# Reading a Nanobody Interface, One Mutant at a Time

The target is the CobW C-terminal domain-containing protein from Bacillales, possibly one domain of it: MSHTHLFDFEKASQSAGWIKELNEEHTPETEQYGIASFVYRRKRPFHPERLMNWLENWPVEVVRAKGFVWLAPWNDWGILLSQAGTSISIQAAGRWMASYPEEDIQQLLQEEETWGEKWDDTYGDRLTELVLIGIDMNADDIERSLDECLLTDEEMKEDWTRFPNPFPSLLPSS

The binder is a nanobody, and this is the starting design: DVQLQASGGGSVQAGGSLRLSCVASQNLSRFRAIGWYRQVPGSQRERVALILGDLEIYAGSVEGRFTISRDNAKNSIYLQMNNLKPEDSAVYYCRARSFRDYWGQGTQVTVSS

A model of the two together, with the target as the first chain:
Amino acid sequence: MSHTHLFDFEKASQSAGWIKELNEEHTPETEQYGIASFVYRRKRPFHPERLMNWLENWPVEVVRAKGFVWLAPWNDWGILLSQAGTSISIQAAGRWMASYPEEDIQQLLQEEETWGEKWDDTYGDRLTELVLIGIDMNADDIERSLDECLLTDEEMKEDWTRFPNPFPSLLPSS
Amino acid sequence: DVQLQASGGGSVQAGGSLRLSCVASQNLSRFRAIGWYRQVPGSQRERVALILGDLEIYAGSVEGRFTISRDNAKNSIYLQMNNLKPEDSAVYYCRARSFRDYWGQGTQVTVSS
């Protein structure tokens, strides 16, 4: 395992902590003023073209969002998505632990009980988890529109690197 | 209310160049996404080039030939189109999106072989 993979693990661990903090920001006061939040969580990757279409047509009622997405062409990487106002940032933030050699995964699971609680038998730590904050938003409609971006069962069986992919490389240049 | 005025279309021989311009009535920094789309009659509009945050996104068919840019001082969005091909012939629309979606009126590009 190269030194770059070790550093990627640390980046993924640091990034996961802020998702937990963002999830805790929801309060009854914000709901009183028509401001609401919800967490979109799915254990299925996004199709790159459909996610790009969603991003370019971002729902106007969503005023802030932050989290990690599982994006099919970058199956080894957690992609950090951050939106506030007119600012949107999309970049790889670290490797999923599930992308490492099996022996490293087993060592982590033995050393970190919290990972064992979160670990999916099939997908490991791969997931999409986005916290969305909006004004007068309909969470069901937004979830439905995001679900339409997920790979179908048939697409899950295809070669994900062959999907039409409008994203430039999201990986660190160095 | 935001208005977008597109210009710069015209007829050109294959291999030629055109520069499309789109002037917004408001500062471009207000928009989450700024882009160029094109449409051939009977087809849906397709994304040609998009600035989304710090990303520039191009359709595969135009990558390396087209360049999107903007000039915030002039509230203008540009599409530099080089090495044009007949299949690039279309009506080109600029788009700006914030809490609302705004489209320019379109400008025709015709590339003859």

These structures and outcomes are all computed: a structure prediction model's view of the interface, not an assay, decides each verdict. Numbering runs sequentially along each chain.

The site on the target combines a helix (E49, M52, N53, L55, E56), the loop after it (N57, W58, V60), a loop at G85 and T86, strand residues I88 and I90, and a loop with P166, P168 and L170. In the starting design, the binder's CDR2 residues L52, L55 and I57 cover the greasy parts. Framework R47 forms salt bridges with the target's E49 and E56, and CDR3 R95 forms another with E56. In CDR1, R32 hydrogen-bonds to the backbone of the target's V62 and G85.

Each mutant is built on the baseline, the best design so far. Its mutations are carried forward only if it is predicted to beat that baseline.

## 1. G to Y at position 53, S to R at position 98

Would this mutant, changed in CDR2 and CDR3, bind the target better or worse than the baseline?

Prediction: worse than the baseline, which stays as it is. G53 hardly meets the target's I88, while Y53 packs against Q83, T86, S87 and I88. R98 finds no steady partner. The modelled pose shifts: D54 gains hydrogen bonds to S87 and the backbone of I88, but S29 loses its backbone bond to T86, and R32 its bonds to V62 and G85. Perhaps the bulky tyrosine costs more in displaced contacts than it brings.

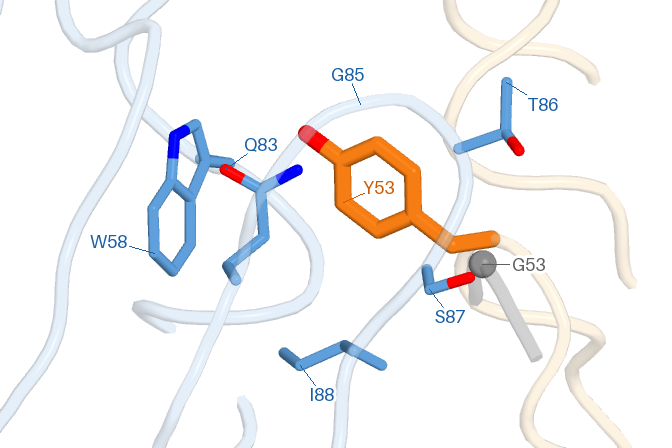
Close-up of G to Y at position 53, old side chain gray and new one orange, with the target's W58, Q83, G85, T86, S87 and I88 in blue. In every panel, a dashed line is a polar contact in that particular model; the text follows the consensus of the predictions, so the two can differ.

## 2. R to F at position 32, F to T at position 99

Do these mutations, in CDR1 and CDR3, improve complementarity at the interface with the target?

Prediction: yes, binding improves, and both mutations join the baseline. R32 gives up its hydrogen bonds to the backbone of V62 and G85; F32 packs on the target's W58 and T86 instead. At position 99, phenylalanine packs on V60 but threonine only grazes it. A likely reason for the gain is that an uncharged, greasy side chain suits W58 better than arginine does.

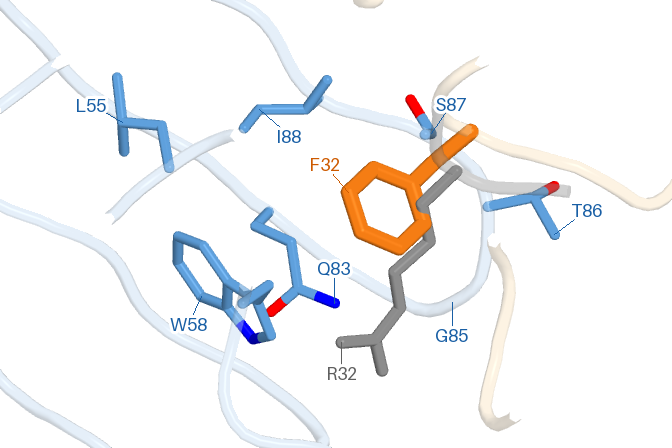
Close-up of R to F at position 32, with the target's L55, W58, Q83, G85, T86, S87 and I88.

## 3. F to Y at position 32, L to R at position 55, R to W at position 95

Does this mutant weaken or strengthen the binder's association with the target?

Prediction: it weakens it, by a large margin, and the baseline stands. In the baseline, F32 packs on W58 and T86, L55 sits against I90, P168 and L170, and R95 pairs with E56 and N57. The model finds no reliable placement for the mutant, so its new contacts cannot be read. Losing the positive charge opposite E56 may contribute, but the three mutations cannot be separated.

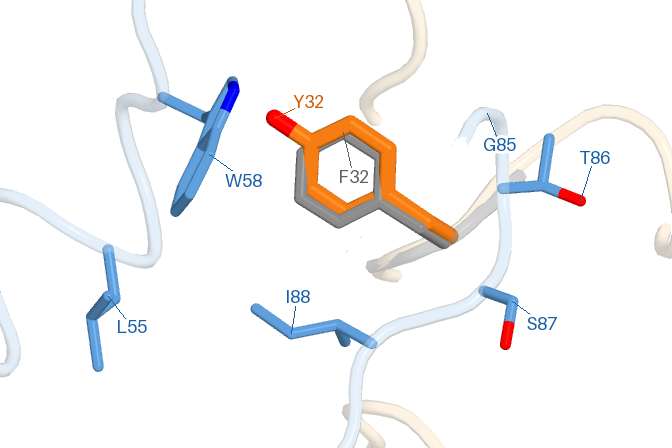
Close-up of F to Y at position 32, the mutant laid onto the earlier design's pose, with the target's L55, W58, G85, T86, S87 and I88.

## 4. L to M at position 52, G to L at position 53, R to Y at position 95

What is the predicted binding consequence of this mutant?

Prediction: decline, and a steep one; the baseline is unchanged. L52 packs on the target's L55 and I88, G53 hardly touches I88, and R95 holds E56 and N57. Again the predicted complex is too uncertain to show what replaces them. Tyrosine cannot form arginine's salt bridge with E56, which may matter, though the two CDR2 mutations could be equally to blame.

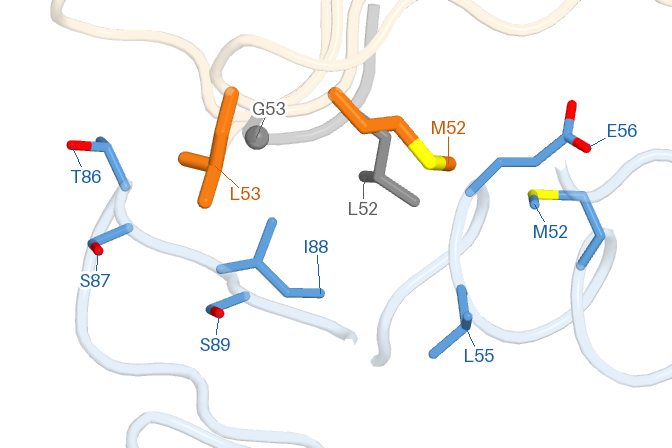
Close-up of L to M at position 52 and G to L at position 53, the mutant laid onto the earlier design's pose, with the target's M52, L55, E56, T86, S87, I88 and S89.

## 5. F to M at position 32, A to L at position 33, T to L at position 99

Does this mutant hold the target more firmly than the baseline does?

Prediction: yes, more firmly, and all three mutations are carried forward. M32 keeps the contacts with W58 and T86 and adds I88. A33 has no steady contact, whereas L33 packs on the target's E56, as L50 now does too. L99 still only brushes V60. In exchange, Y37 no longer packs on E56, and R95 loses its salt bridge there. The extra greasy surface in CDR1 plausibly helps, but the gain belongs to the set.

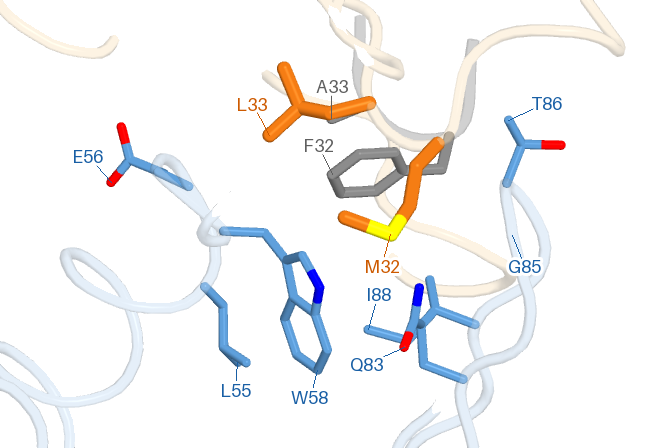
Close-up of F to M at position 32 and A to L at position 33, with the target's L55, E56, W58, Q83, G85, T86 and I88.

## 6. L to Y at position 33, L to D at position 52

Would this mutant bind the target better or worse than the baseline?

Prediction: far worse, so the baseline holds. L33 packs on E56 and L52 on L55 and I88. In the mutant the binder is modelled in a different place, where Y33 hydrogen-bonds to the target's N23 and D52 forms salt bridges with R64 and K66. A charged aspartate is a poor replacement for leucine between greasy residues, which may be why the original site is abandoned.

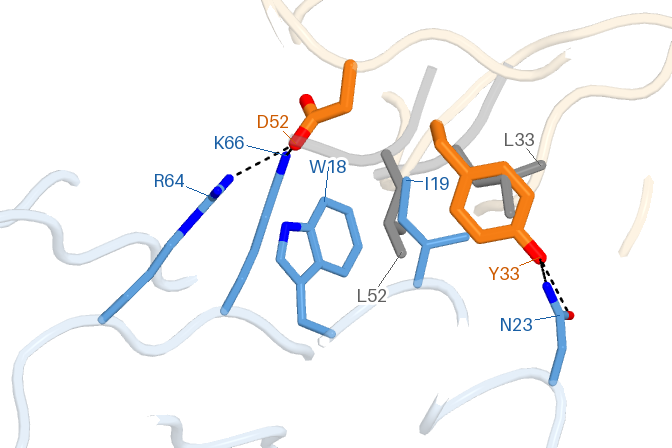
Close-up of L to D at position 52 and L to Y at position 33, the old binder laid onto the new pose, with the target's W18, I19, N23, R64 and K66.

## 7. L to I at position 52, R to Q at position 95

Do these mutations improve complementarity at the interface with the target?

Prediction: no, binding worsens greatly, and the baseline remains. L52 packs on L55 and I88; R95 now hydrogen-bonds to N57 and to the backbone of E56. The mutant's pose is not dependable enough to give contacts. Glutamine is shorter than arginine and uncharged, a possible cause, but isoleucine at position 52 changes at the same time.

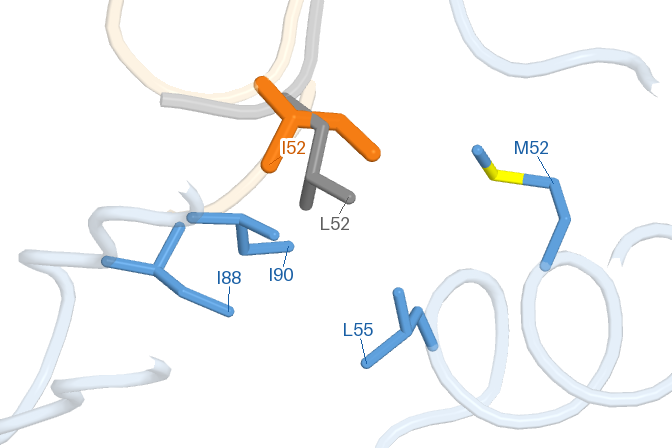
Close-up of L to I at position 52, the mutant laid onto the earlier design's pose, with the target's M52, L55, I88 and I90.

## 8. L to K at position 55, L to R at position 99

Does this mutant weaken or strengthen the binder's association with the target?

Prediction: it does neither, and the baseline is kept. L55 packs on I90, F167, P168 and L170. K55 keeps I90 and P168, loses the other two, and adds a hydrogen bond to the backbone of I90. R99 lightly touches V60 and V63, much as L99 touches V60. The new hydrogen bond may offset the lost greasy contact.

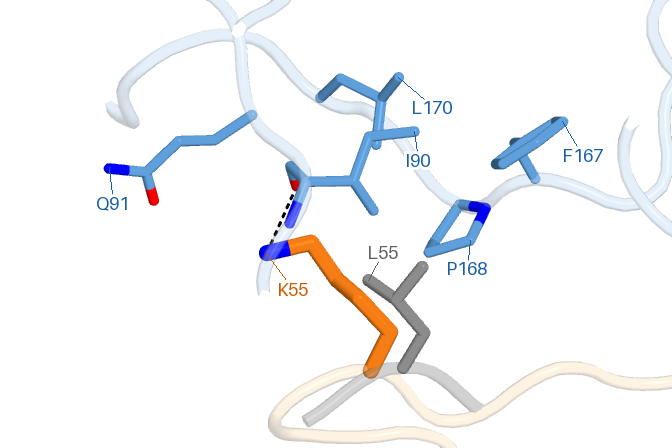
Close-up of L to K at position 55, with the target's I90, Q91, F167, P168 and L170.

## 9. G to A at position 53, R to K at position 95

What is the predicted binding consequence of this mutant?

Prediction: decline, again a large one, leaving the baseline in place. A53 gains packing on I88, but L52 loses its own contact there. K95 only skims E56 and N57, where R95 makes hydrogen bonds. Lysine keeps the positive charge, so charge alone seems not to replace arginine, although A53 may share the blame.

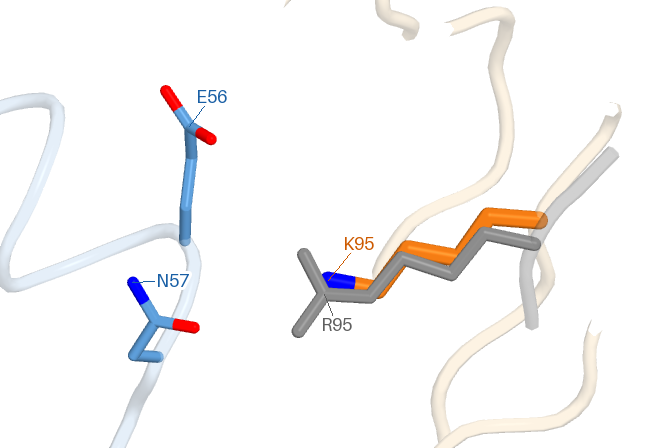
Close-up of R to K at position 95, with the target's E56 and N57.

## 10. I to K at position 57, S to G at position 98

Does this mutant hold the target more firmly than the baseline does?

Prediction: no, far less firmly, and the baseline stays. I57, in CDR2, packs on the target's M52 and P166, while S98 merely grazes V60 and T86. No trustworthy arrangement emerges for the mutant. A charged lysine is an awkward fit beside methionine and proline, which probably counts against it, but the pair is not separated here.

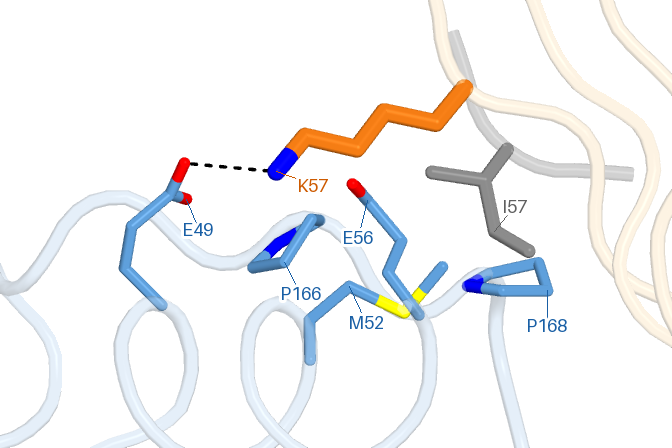
Close-up of I to K at position 57, with the target's E49, M52, E56, P166 and P168.

## 11. M to Y at position 32, L to V at position 52, R to Y at position 97

Would this mutant bind the target better or worse than the baseline?

Prediction: far worse, and the baseline is retained. M32 packs on W58, T86 and I88, L52 on L55 and I88, and R97 on N57, with a hydrogen bond to the backbone of W58. The mutant's placement is too doubtful to interpret. Valine is smaller than leucine and may fill the space at position 52 less well, but any of the three mutations could be responsible.

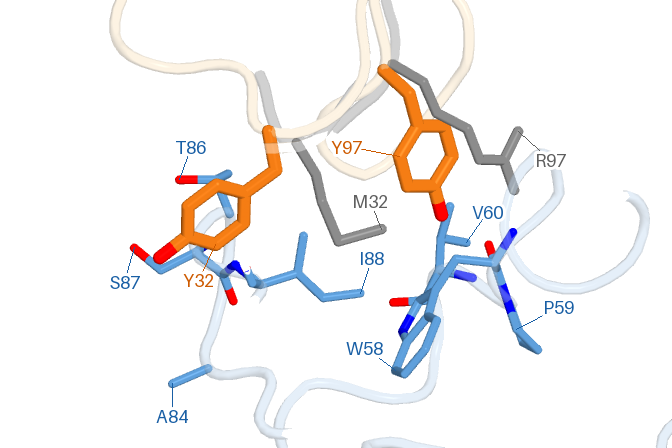
Close-up of M to Y at position 32 and R to Y at position 97, the mutant laid onto the earlier design's pose, with the target's W58, P59, V60, A84, T86, S87 and I88.

## 12. D to N at position 54, S to G at position 98

Do these mutations improve complementarity at the interface with the target?

Prediction: yes, binding improves, and both mutations enter the baseline. D54 scarcely reaches I88, whereas N54 packs on S89 and hydrogen-bonds to the backbone of I90. G98 still only touches V60. Asparagine is polar without aspartate's charge, which may suit this strand better; the contacts point to position 54, though G98 is not tested alone.

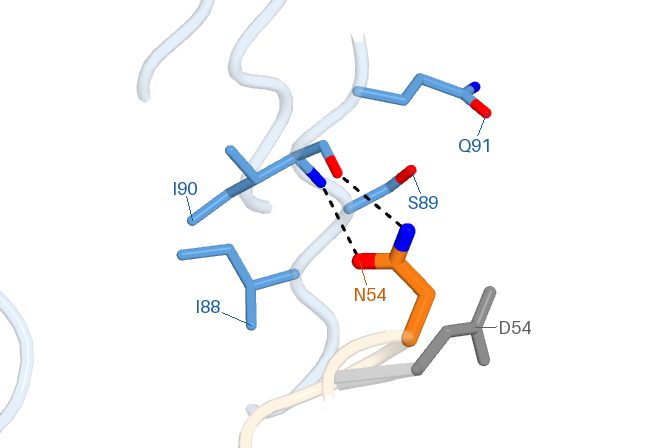
Close-up of D to N at position 54, with the target's I88, S89, I90 and Q91.

## 13. E to I at position 56, R to K at position 97

Does this mutant weaken or strengthen the binder's association with the target?

Prediction: neither, so the baseline does not change. The binder's residue 56 lies at the edge, and glutamate and isoleucine alike barely meet P168. R97 packs on N57 and hydrogen-bonds to the backbone of W58; K97 loses that bond but packs on both residues. Lysine's similar length and charge may explain why the swap is tolerated.

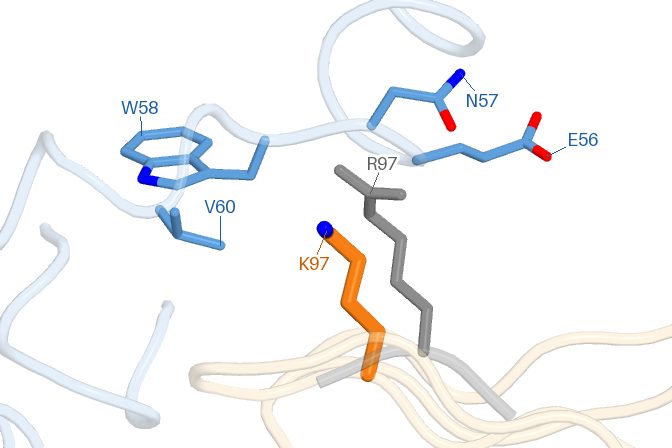
Close-up of R to K at position 97, with the target's E56, N57, W58 and V60.

## 14. R to S at position 30, I to V at position 57

What is the predicted binding consequence of this mutant?

Prediction: none, and the baseline stands. R30 and S30 both just brush T86. V57 packs on M52 and P166 exactly as I57 does, presumably because valine is also greasy and only slightly smaller.

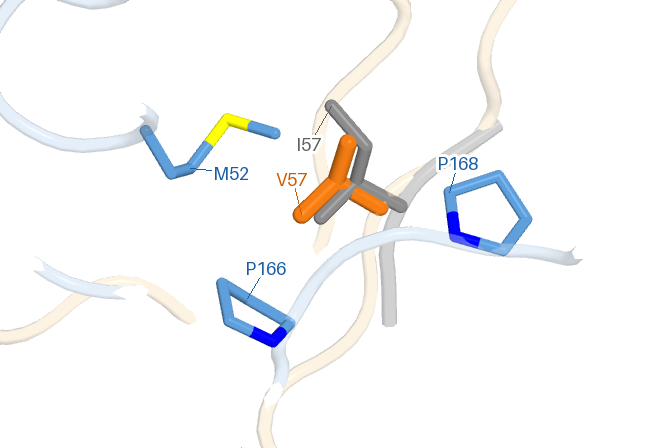
Close-up of I to V at position 57, with the target's M52, P166 and P168.

## 15. E to I at position 56, I to V at position 57

Does this mutant hold the target more firmly than the baseline does?

Prediction: no, just as firmly, and the baseline is kept. I56 touches P168 as faintly as E56 does, and V57 keeps the packing on M52 and P166. With the contacts unchanged, an unchanged outcome is no surprise.

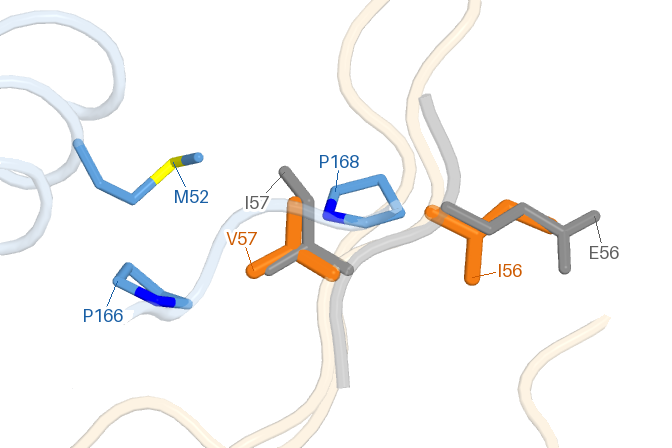
Close-up of I to V at position 57 and E to I at position 56, with the target's M52, P166 and P168.

## The best design

The overall best is the mutant from heading 12. Relative to the start it carries M32, L33, N54, G98 and L99, and it is predicted to bind far better: DVQLQASGGGSVQAGGSLRLSCVASQNLSRFMLIGWYRQVPGSQRERVALILGNLEIYAGSVEGRFTISRDNAKNSIYLQMNNLKPEDSAVYYCRARGLRDYWGQGTQVTVSS

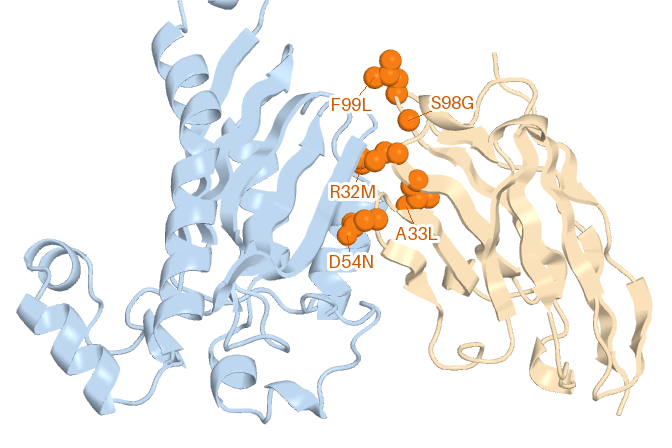
The whole final complex, target pale blue and binder pale orange, with the side chains that differ from the start as orange spheres.

## What this target wants from a binder

The predictions favor a greasy CDR2 centered on L52, which meets the target's L55 and I88. Methionine, isoleucine, valine and aspartate at that position all appear in mutants that fall far behind, though always with other mutations. Position 57 wants a greasy side chain against M52 and P166: valine serves as well as isoleucine, while lysine is suspect. Position 55 is more forgiving, since lysine holds level there.

In CDR1, position 32 favors an uncharged, greasy residue beside W58 and T86. Phenylalanine and then methionine appear in improved mutants; tyrosine appears only in failing ones, never alone. Leucine at position 33 adds contact with E56.

For polar contacts, keep R95, which reaches N57. Tryptophan, tyrosine, glutamine and lysine all accompany large predicted losses, again in combinations. R47 keeps its salt bridges with E49 and E56 and is never varied. Position 97 accepts lysine for arginine, and N54 is favored for its bond to the backbone of I90.

Avoid adding bulk at position 53, where tyrosine and leucine both sit in losing mutants; even alanine does, so glycine is the safer choice. Positions 30, 56 and 99 touch the target lightly and look like places where changes matter little.